# Fitting a minibinder to a mycobacterial thioredoxin

A phenylalanine on a strand, with helices alongside it, marks this site on a thioredoxin from Mycobacteriaceae. The binder is a small helical protein of 70 residues.

Target sequence: MSTQDITAAKFNETITDNEIVLVDFWAEWCGPCKAFAPTFTASSDKHPDVVHAKVDTEAEPGLAQAAEIQAIPTLMAFKKGHMVFRHSGMLPAKELDNVIAKIKEFDVEAAIAADAGSEQS

Starting binder: SLALMRRFFYELLSDEARAVLDEAIRENGGRPTRKVAKKFLRRIKEKGIDVSEEDYQFYKSQGFYYFPEQ

Structure prediction before any mutation:
């Protein structure tokens, strides 16, 4: 089991309960979405420590609207419940691998602390 | 937040590309504005820094999205 189909009801739990979550927003009518799916599946096999979630925007129009999806496919990436990356359109496997590698290295808590300290002083 | 995504964008860059961005920010008083992003993209193309056309377009899309107009 490599990718997870999730609903609006499971969305917040998924991103808060897992350290790194990728979300692919797609629809059956979307040719580019179907062309991207093999890349996303291969990524989920290569990175089993990263949650690869899929949201069907036809089944979850409220979530798609709340996420401000204006084009599909859209990939969102979360670390420790914070969105760190968003890309609309197909993403080549090379770039997806690079994004994941950089997410694993990225210290979200330090980045938030640095911004908060700067704003408060 | 955009600030967080901008910090992550900075981490995506190669060392050569990052150096070009750092210089452009410094020249703009340390402010990473959209003007800086445009200068950065022009300079990486002019200097022939090792990016494919796909990587260039990727950085261009991320830079415009995450850098404020002002």
């Amino acid at each position: 089991m490599s990718t997870q189909d999730i609903t609006a009801a499971k969305f917040n739990e998924t991103i808060t309960d897992n350290e790194i979550v990728l979300v692919d927003f797609w629809a059956e009518w979307c040719g580019p979405c179907k062309a991207f799916a093999p890349t996303f599946t291969a990524s989920s096999d290569k990175h089993p420590d990263v949650v690869h979630a899929k949201v069907d925007t036809e089944a979850e129009p409220g979530l798609a609207q709340a996420a401000e999806i204006q084009a599909i496919p859209t990939l969102m990436a979360f670390k420790k419940g914070h969105m760190v990356f968003r890309h609309s359109g197909m993403l080549p496997a090379k770039e997806l691998d690079n994004v994941i590698a950089k997410i694993k290295e990225f210290d979200v808590e330090a980045a938030i602390a640095a911004d908060a300290g700067s704003e408060q002083s | 937040s955009l600030a967080l995504m901008r910090r992550f964008f900075y981490e995506l860059l190669s060392d050569e590309a990052r150096a070009v961005l750092d210089e452009a920010i410094r020249e703009n008083g340390g402010r990473p504005t959209r003007k800086v992003a445009k200068k950065f993209l022009r300079r990486i193309k002019e200097k022939g820094i090792d990016v494919s056309e796909e990587d260039y377009q990727f950085y261009k899309s991320q830079g415009f999205y995450y850098f404020p107009e002002q």

All structures and outcomes here come from computational prediction, not measurement. Below, residues numbered above 70 belong to the target, and the rest to the binder.

At the start, the binder's first helix lies against target strand residues H82 to F85, helix residues including V99 and K102, and F106 in a loop. Its fourth helix meets F85 and L91. Each trial alters the incumbent, the best design so far, and is compared with it.

## Trial 1: L to D at position 12

Problem: L12, in the first helix, rests against the target's V99 and K102. Would the aspartate variant be predicted to bind less well than the incumbent?

Solution: Yes, less well, so the incumbent stays. The variant finds no reliable placement on the target. A short, charged side chain probably cannot replace leucine's nonpolar contact with V99, even with a lysine nearby.

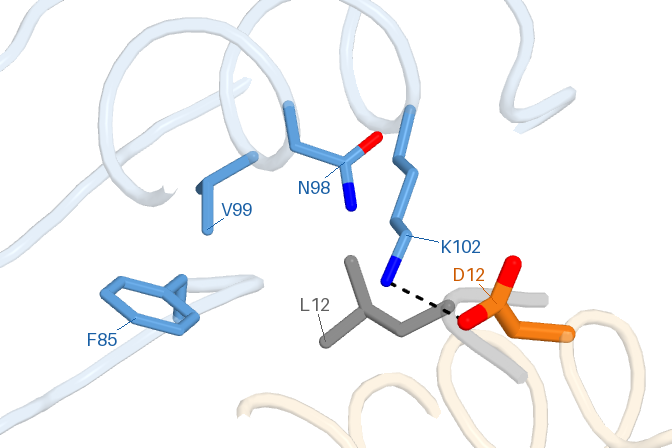
L to D at position 12 beside F85, V99 and K102, with the old side chain gray, the new one orange and target residues blue. Here and below, any dashes link polar atoms that lie close in one sampled model; the discussion ignores those that don't recur across predictions.

## Trial 2: A to V at position 24, S to A at 61, Q to L at 62, Y to R at 65

Problem: In the fourth helix, S61 grazes H87, and Q62 grazes F85, R86 and H87. A24 and Y65 make no lasting target contact. Is this variant a stronger predicted binder?

Solution: Yes, stronger, and all four substitutions carry forward. L62 now packs against F85, and R65 lies against R86 despite their shared charge. V24 and A61 stay clear of the target. Leucine on an aromatic ring is a plausible gain, but no substitution is tested alone.

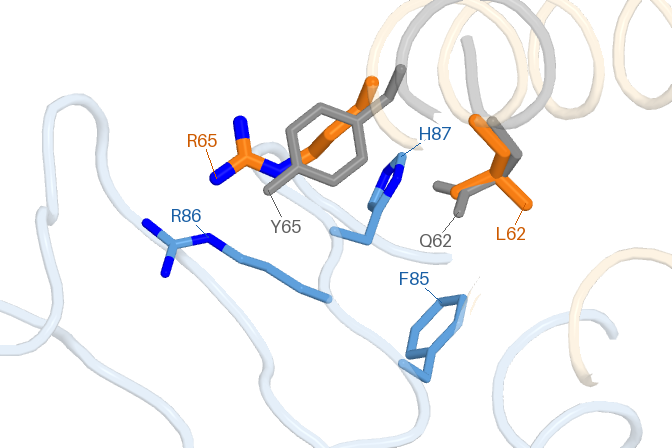
Q to L at position 62 and Y to R at 65, with target F85, R86 and H87.

## Trial 3: R to N at position 7, R to W at 65

Problem: R7, in the first helix, lies along F106, A111 and D115 and forms a salt bridge with D115. R65 touches R86. How do the substitutions change predicted affinity?

Solution: They probably lower it sharply, and neither is kept. The complex cannot be modelled with confidence. Asparagine is short and cannot form the salt bridge, though the bulky tryptophan may also contribute.

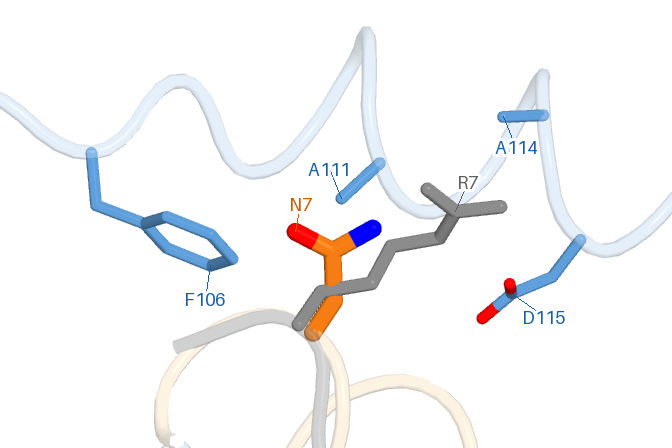
R to N at position 7, with target F106, A111 and D115.

## Trial 4: A to K at position 3, L to S at 62, R to K at 65, Y to Q at 66

Problem: A3 skims D115, L62 contacts F85, R65 contacts R86, and Y66 hydrogen-bonds to the R86 backbone. Would this variant be expected to bind less well?

Solution: Yes, less well, and it is dropped. K3 reaches D115, but S62 and Q66 only brush the strand, K65 loses contact, and the binder's F58 leaves H87. The fourth helix seems to loosen its hold.

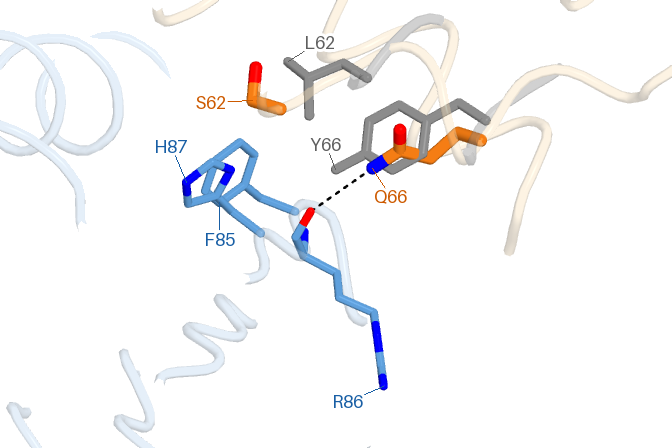
L to S at position 62 and Y to Q at 66, with target F85, R86 and H87.

## Trial 5: M to Y at position 5

Problem: M5, in the first helix, nestles against strand residues M83, V84 and F85. Is the tyrosine variant a stronger predicted binder?

Solution: No, it is far weaker, and M5 stays. No dependable binding arrangement emerges. Flexible, nonpolar methionine can follow the strand's surface, which a broad, rigid ring probably cannot.

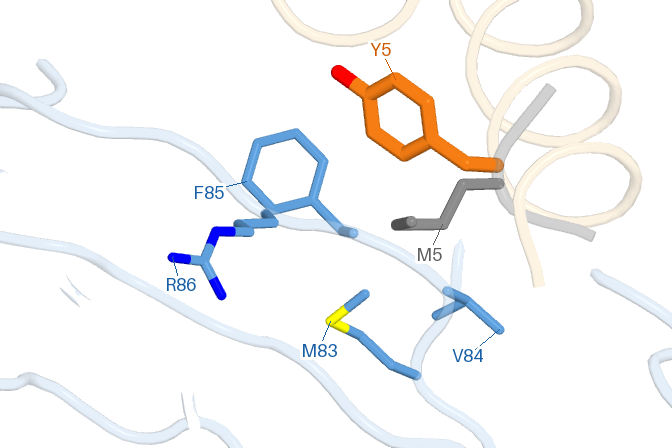
M to Y at position 5, with target M83, V84 and F85.

## Trial 6: L to F at position 4, F to L at 8, D to S at 55, Y to R at 66

Problem: L4 touches H82, V84 and F106. F8 sits among V84, F85, V99, K102, I103 and F106. D55 is near the like-charged E95, and Y66 bonds to the R86 backbone. What happens to predicted affinity?

Solution: It probably falls steeply, so the incumbent stands. The variant's placement is uncertain. Leucine may underfill the hydrophobic pocket around position 8, but the other substitutions could share responsibility.

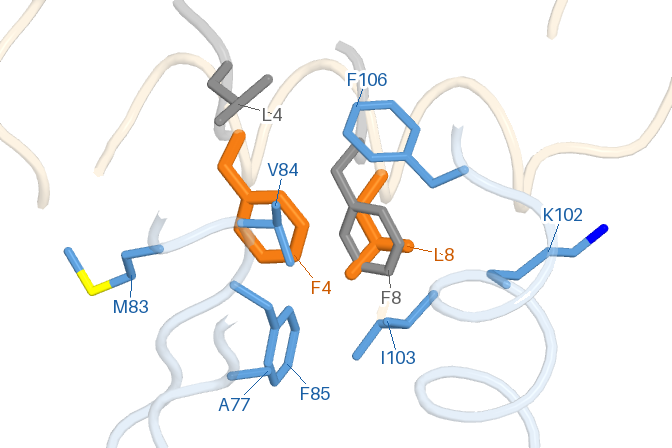
L to F at position 4 and F to L at 8, laid onto the earlier design's pose beside target V84, F85, I103 and F106.

## Trial 7: A to L at position 17

Problem: A17, in the second helix, has no stable contact with the target. Would the leucine variant be predicted to bind less well?

Solution: No, it would bind better, and it becomes the incumbent. L17 also stays off the target, so contacts do not explain the gain. It may improve the binder's internal packing.

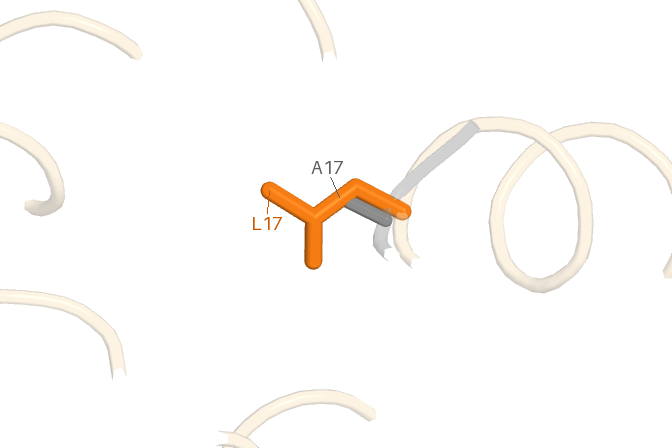
A to L at position 17, with no target residue close enough to draw.

## Trial 8: Y to R at position 10, G to A at 63

Problem: Neither Y10, in the first helix, nor G63, in the fourth, consistently touches the target. Is this variant expected to be a stronger binder?

Solution: Yes, stronger, and both substitutions are kept. Neither new residue engages the target, but the binder's R18 no longer sits near the like-charged K102. That relief might help, as might alanine's greater preference for helices.

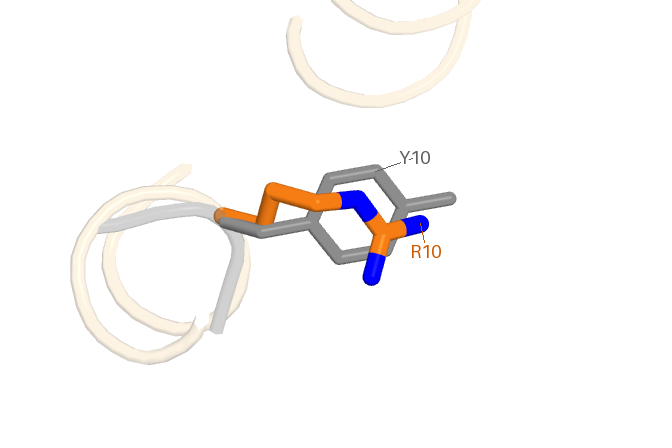
Y to R at position 10, with no target residue close enough to draw.

## Trial 9: R to L at position 7, R to L at 65

Problem: R7 pairs with D115 and covers F106 and A111, while R65 leans on R86. How do two leucines change predicted affinity?

Solution: They probably lower it, and both arginines remain. L7 touches only A111. L65 still meets R86, L62 gains H87, and the binder's E54 approaches the like-charged E95. Losing the contacts with F106 and D115 is a likely cost.

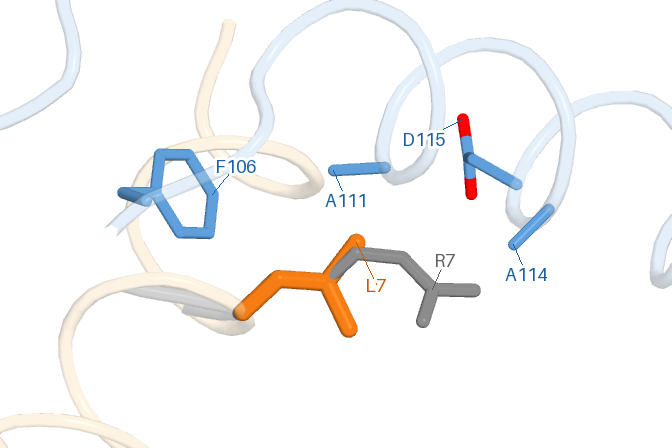
R to L at position 7, with target F106, A111 and D115.

## Trial 10: R to S at position 7, L to F at 17, R to F at 65

Problem: R7 spans F106, A111 and D115, L17 is off the interface, and R65 adjoins R86. Would this variant bind less well in the prediction?

Solution: Yes, much less well, and it is set aside. S7 retains only F106, F65 lies against R86, and F17 makes no target contact. R18 returns near K102. The missing salt bridge is again a suspect, though phenylalanine at 17 could also disturb the fold.

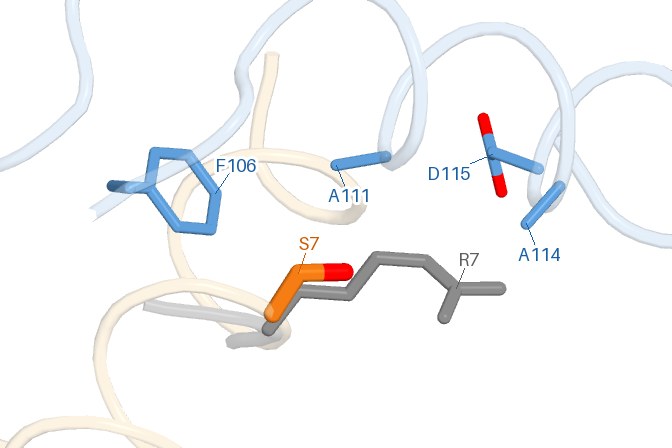
R to S at position 7, with target F106, A111 and D115.

## Trial 11: M to F at position 5, F to V at 8, L to M at 62

Problem: The binder's M5, F8 and L62 all touch F85, with F8 also reaching between the strand and the target helix. Is this variant a stronger predicted binder?

Solution: No, it is much weaker, and nothing carries forward. Its position on the target is unresolved. All three residues remain hydrophobic, which suggests that shape matters: a ring may crowd position 5, while valine may leave a cavity at 8.

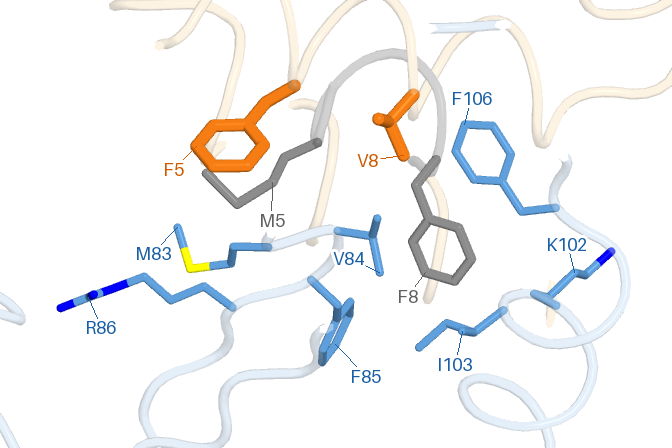
F to V at position 8 and M to F at 5, with target M83, V84, F85 and F106.

## Trial 12: E to S at position 11

Problem: E11, in the first helix, rests on F106. How does serine change predicted affinity?

Solution: It probably leaves it about unchanged, so E11 stays. S11 only brushes K102 and F106, suggesting that the glutamate's contact contributes little.

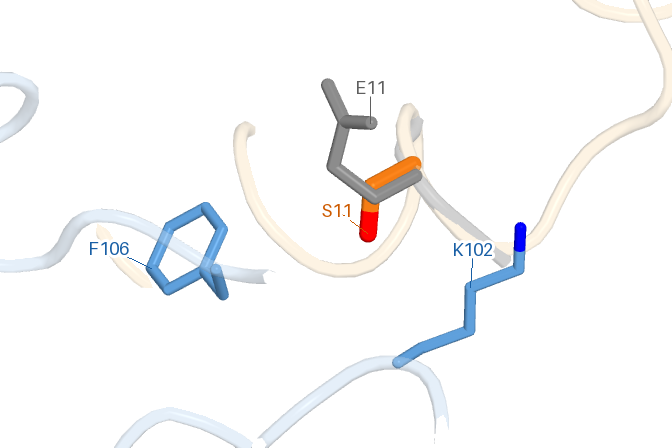
E to S at position 11, with target K102 and F106.

## Trial 13: M to E at position 5, R to Q at 7, F to I at 8, L to I at 12

Problem: M5 lines the strand, R7 pairs with D115, F8 fills the pocket, and L12 touches F85, V99 and K102. Would this variant be predicted to bind less well?

Solution: Yes, far less well, and the incumbent holds. E5 keeps only V84, Q7 only F106, and I8 only V84, I103 and F106. I12 gains a backbone hydrogen bond to N98, but positions 5, 8 and 12 all lose F85. The combined loss of packing and the salt bridge probably outweighs that bond.

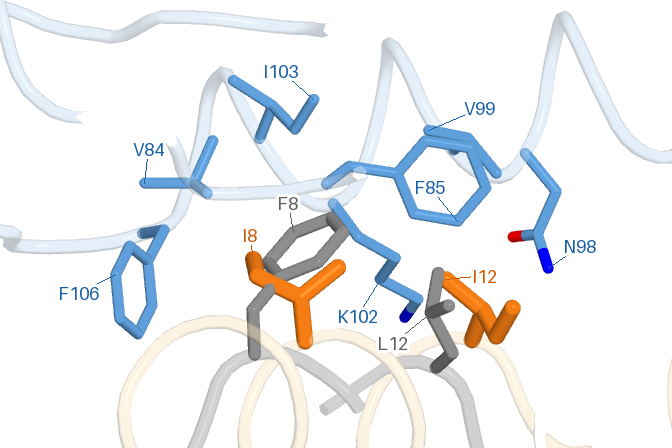
F to I at position 8 and L to I at 12, with target V84, F85, N98, V99 and F106.

## Trial 14: E to F at position 11, F to R at 58, R to D at 65

Problem: E11 touches F106 and R65 touches R86. F58, in the fourth helix, covers F85, H87, L91 and E95. Is this variant a stronger predicted binder?

Solution: No, it binds about as well and is not adopted. F11 spreads over K102, E105 and F106. R58 keeps H87 and forms a salt bridge with E95, but gives up F85 and L91. D65 makes no steady contact, and M5 loses F85. Gains and losses may cancel.

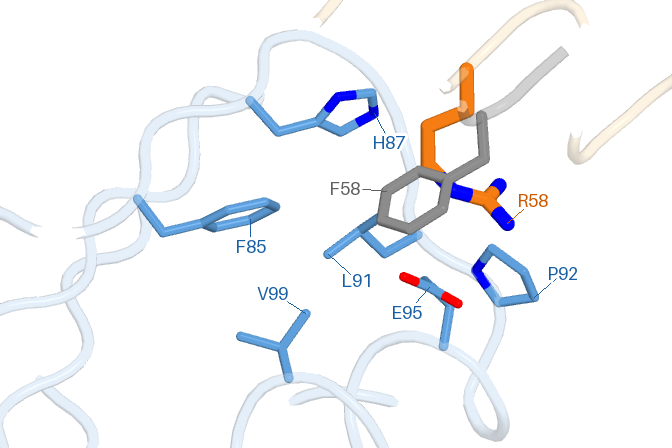
F to R at position 58, with target F85, H87, L91 and E95.

## Trial 15: A to H at position 3, F to K at 58

Problem: A3 lightly touches D115, and F58 lies across F85, H87, L91 and E95. How do these substitutions change predicted affinity?

Solution: They probably lower it, and both are discarded. H3 contacts D115 and hydrogen-bonds to E119. K58 forms a salt bridge with E95 but loses the other contacts. Exposed polar interactions seem insufficient to replace the ring's packing.

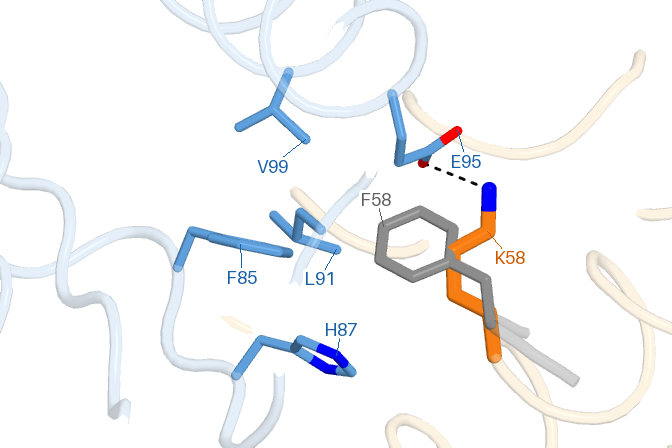
F to K at position 58, with target F85, H87, L91 and E95.

## Trial 16: F to Y at position 8

Problem: F8 is surrounded by V84, F85, V99, K102, I103 and F106. Would the tyrosine variant be expected to bind less well?

Solution: Yes, far less well, so F8 stays. Y8 keeps most contacts but trades packing on V99 for a hydrogen bond to its backbone. Elsewhere, L12 reaches N98 and R18 nears K102. The hydroxyl probably crowds the pocket and must shed its water, costs that the bond does not repay.

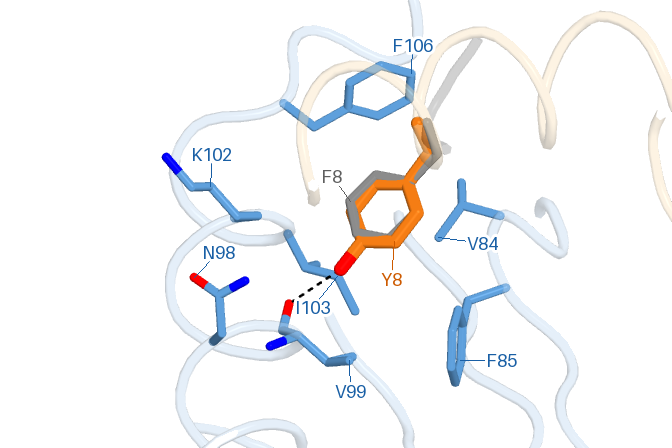
F to Y at position 8, with target V84, F85, V99, I103 and F106.

## Trial 17: R to I at position 7, S to D at 52, F to W at 58

Problem: R7 pairs with D115, S52 sits in a loop without steady target contact, and F58 covers the patch around L91. Is this variant a stronger predicted binder?

Solution: No, it is far weaker and is not kept. I7 retains F106 and A111 but loses D115. D52 forms a salt bridge with K94, and W58 adds V99 to the old ring's contacts. The lost R7 salt bridge or crowding by tryptophan could outweigh these additions.

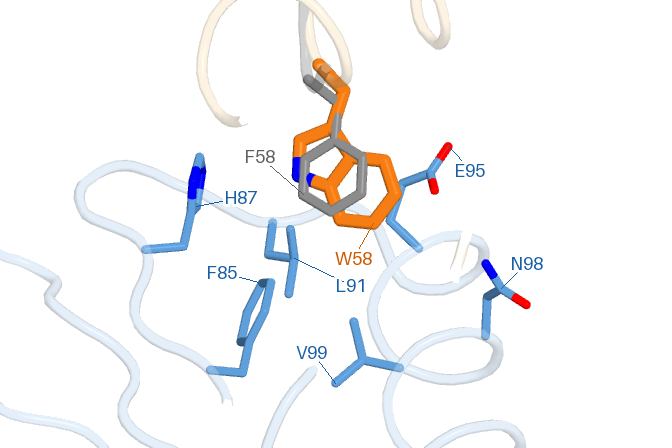
F to W at position 58, with target F85, H87, L91, E95 and V99.

## Trial 18: L to W at position 4

Problem: In the incumbent, L4 fits among H82, V84, F106, V108 and I112. How does tryptophan change predicted affinity?

Solution: It probably lowers it, so L4 remains. W4 touches V84, A111 and I112 and forms hydrogen bonds involving backbone atoms with M83 and D115. It loses H82, F106 and V108, and E11 also leaves F106. The large ring may push the first helix out of its seat.

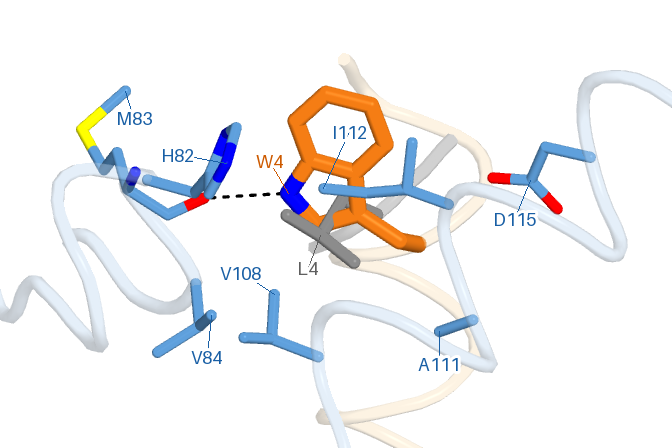
L to W at position 4, with target H82, M83, V84, I112 and D115.

## Trial 19: D to E at position 15, F to L at 64, P to V at 68

Problem: D15 in the second helix, F64 in the fourth and P68 in a loop all lack steady target contacts. Would this variant be predicted to bind less well?

Solution: No, it would bind better, and all three substitutions are kept. None of the new residues engages the target, so contacts leave the gain unexplained.

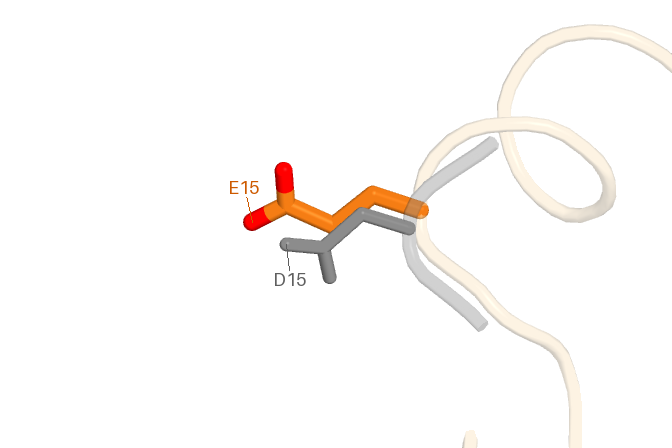
D to E at position 15, with no target residue close enough to draw.

## What this target wants from a binder

The best design overall combines trials 2, 7, 8 and 19. It is predicted to bind far better than the starting design, with a confidently modelled interface.

Final binder: SLALMRRFFRELLSEELRAVLDEVIRENGGRPTRKVAKKFLRRIKEKGIDVSEEDYQFYKALALRYFVEQ

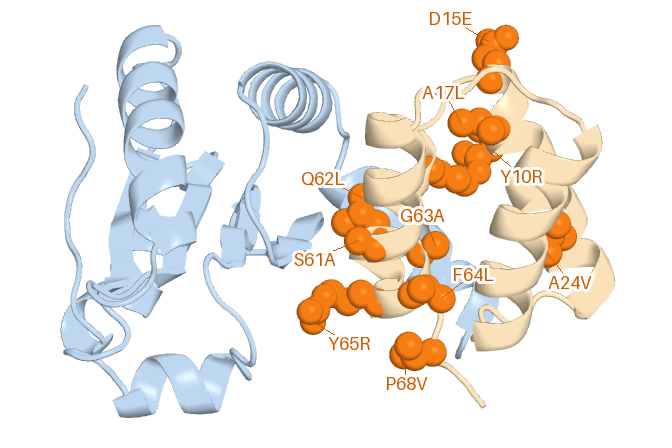
The final complex, with the target pale blue, the binder pale orange and side chains that differ from the start as orange spheres.

The predictions favor a closely fitted hydrophobic face on the first helix: phenylalanine at 8 in the pocket between F85 and F106, flexible methionine at 5 along the strand, and leucines at 4 and 12. They also favor arginine at 7, reaching D115. Every variant lacking it fares worse, although each carries other substitutions. Position 11 appears more tolerant.

On the fourth helix, the favored arrangement has phenylalanine at 58 over F85 and L91, leucine at 62 against F85, and tyrosine at 66 bonding to the R86 backbone. Arginine at 65 is retained, but its own value is unclear. All this evidence comes from grouped substitutions.

The predictions argue against a hydroxyl at 8, bulky rings at 4 or 5 and aspartate at 12, and more tentatively against smaller side chains at 8. New hydrogen bonds and salt bridges do not appear to repay disrupted packing. Positions away from the target also deserve attention, since several predicted gains come from residues that make no steady contact with it.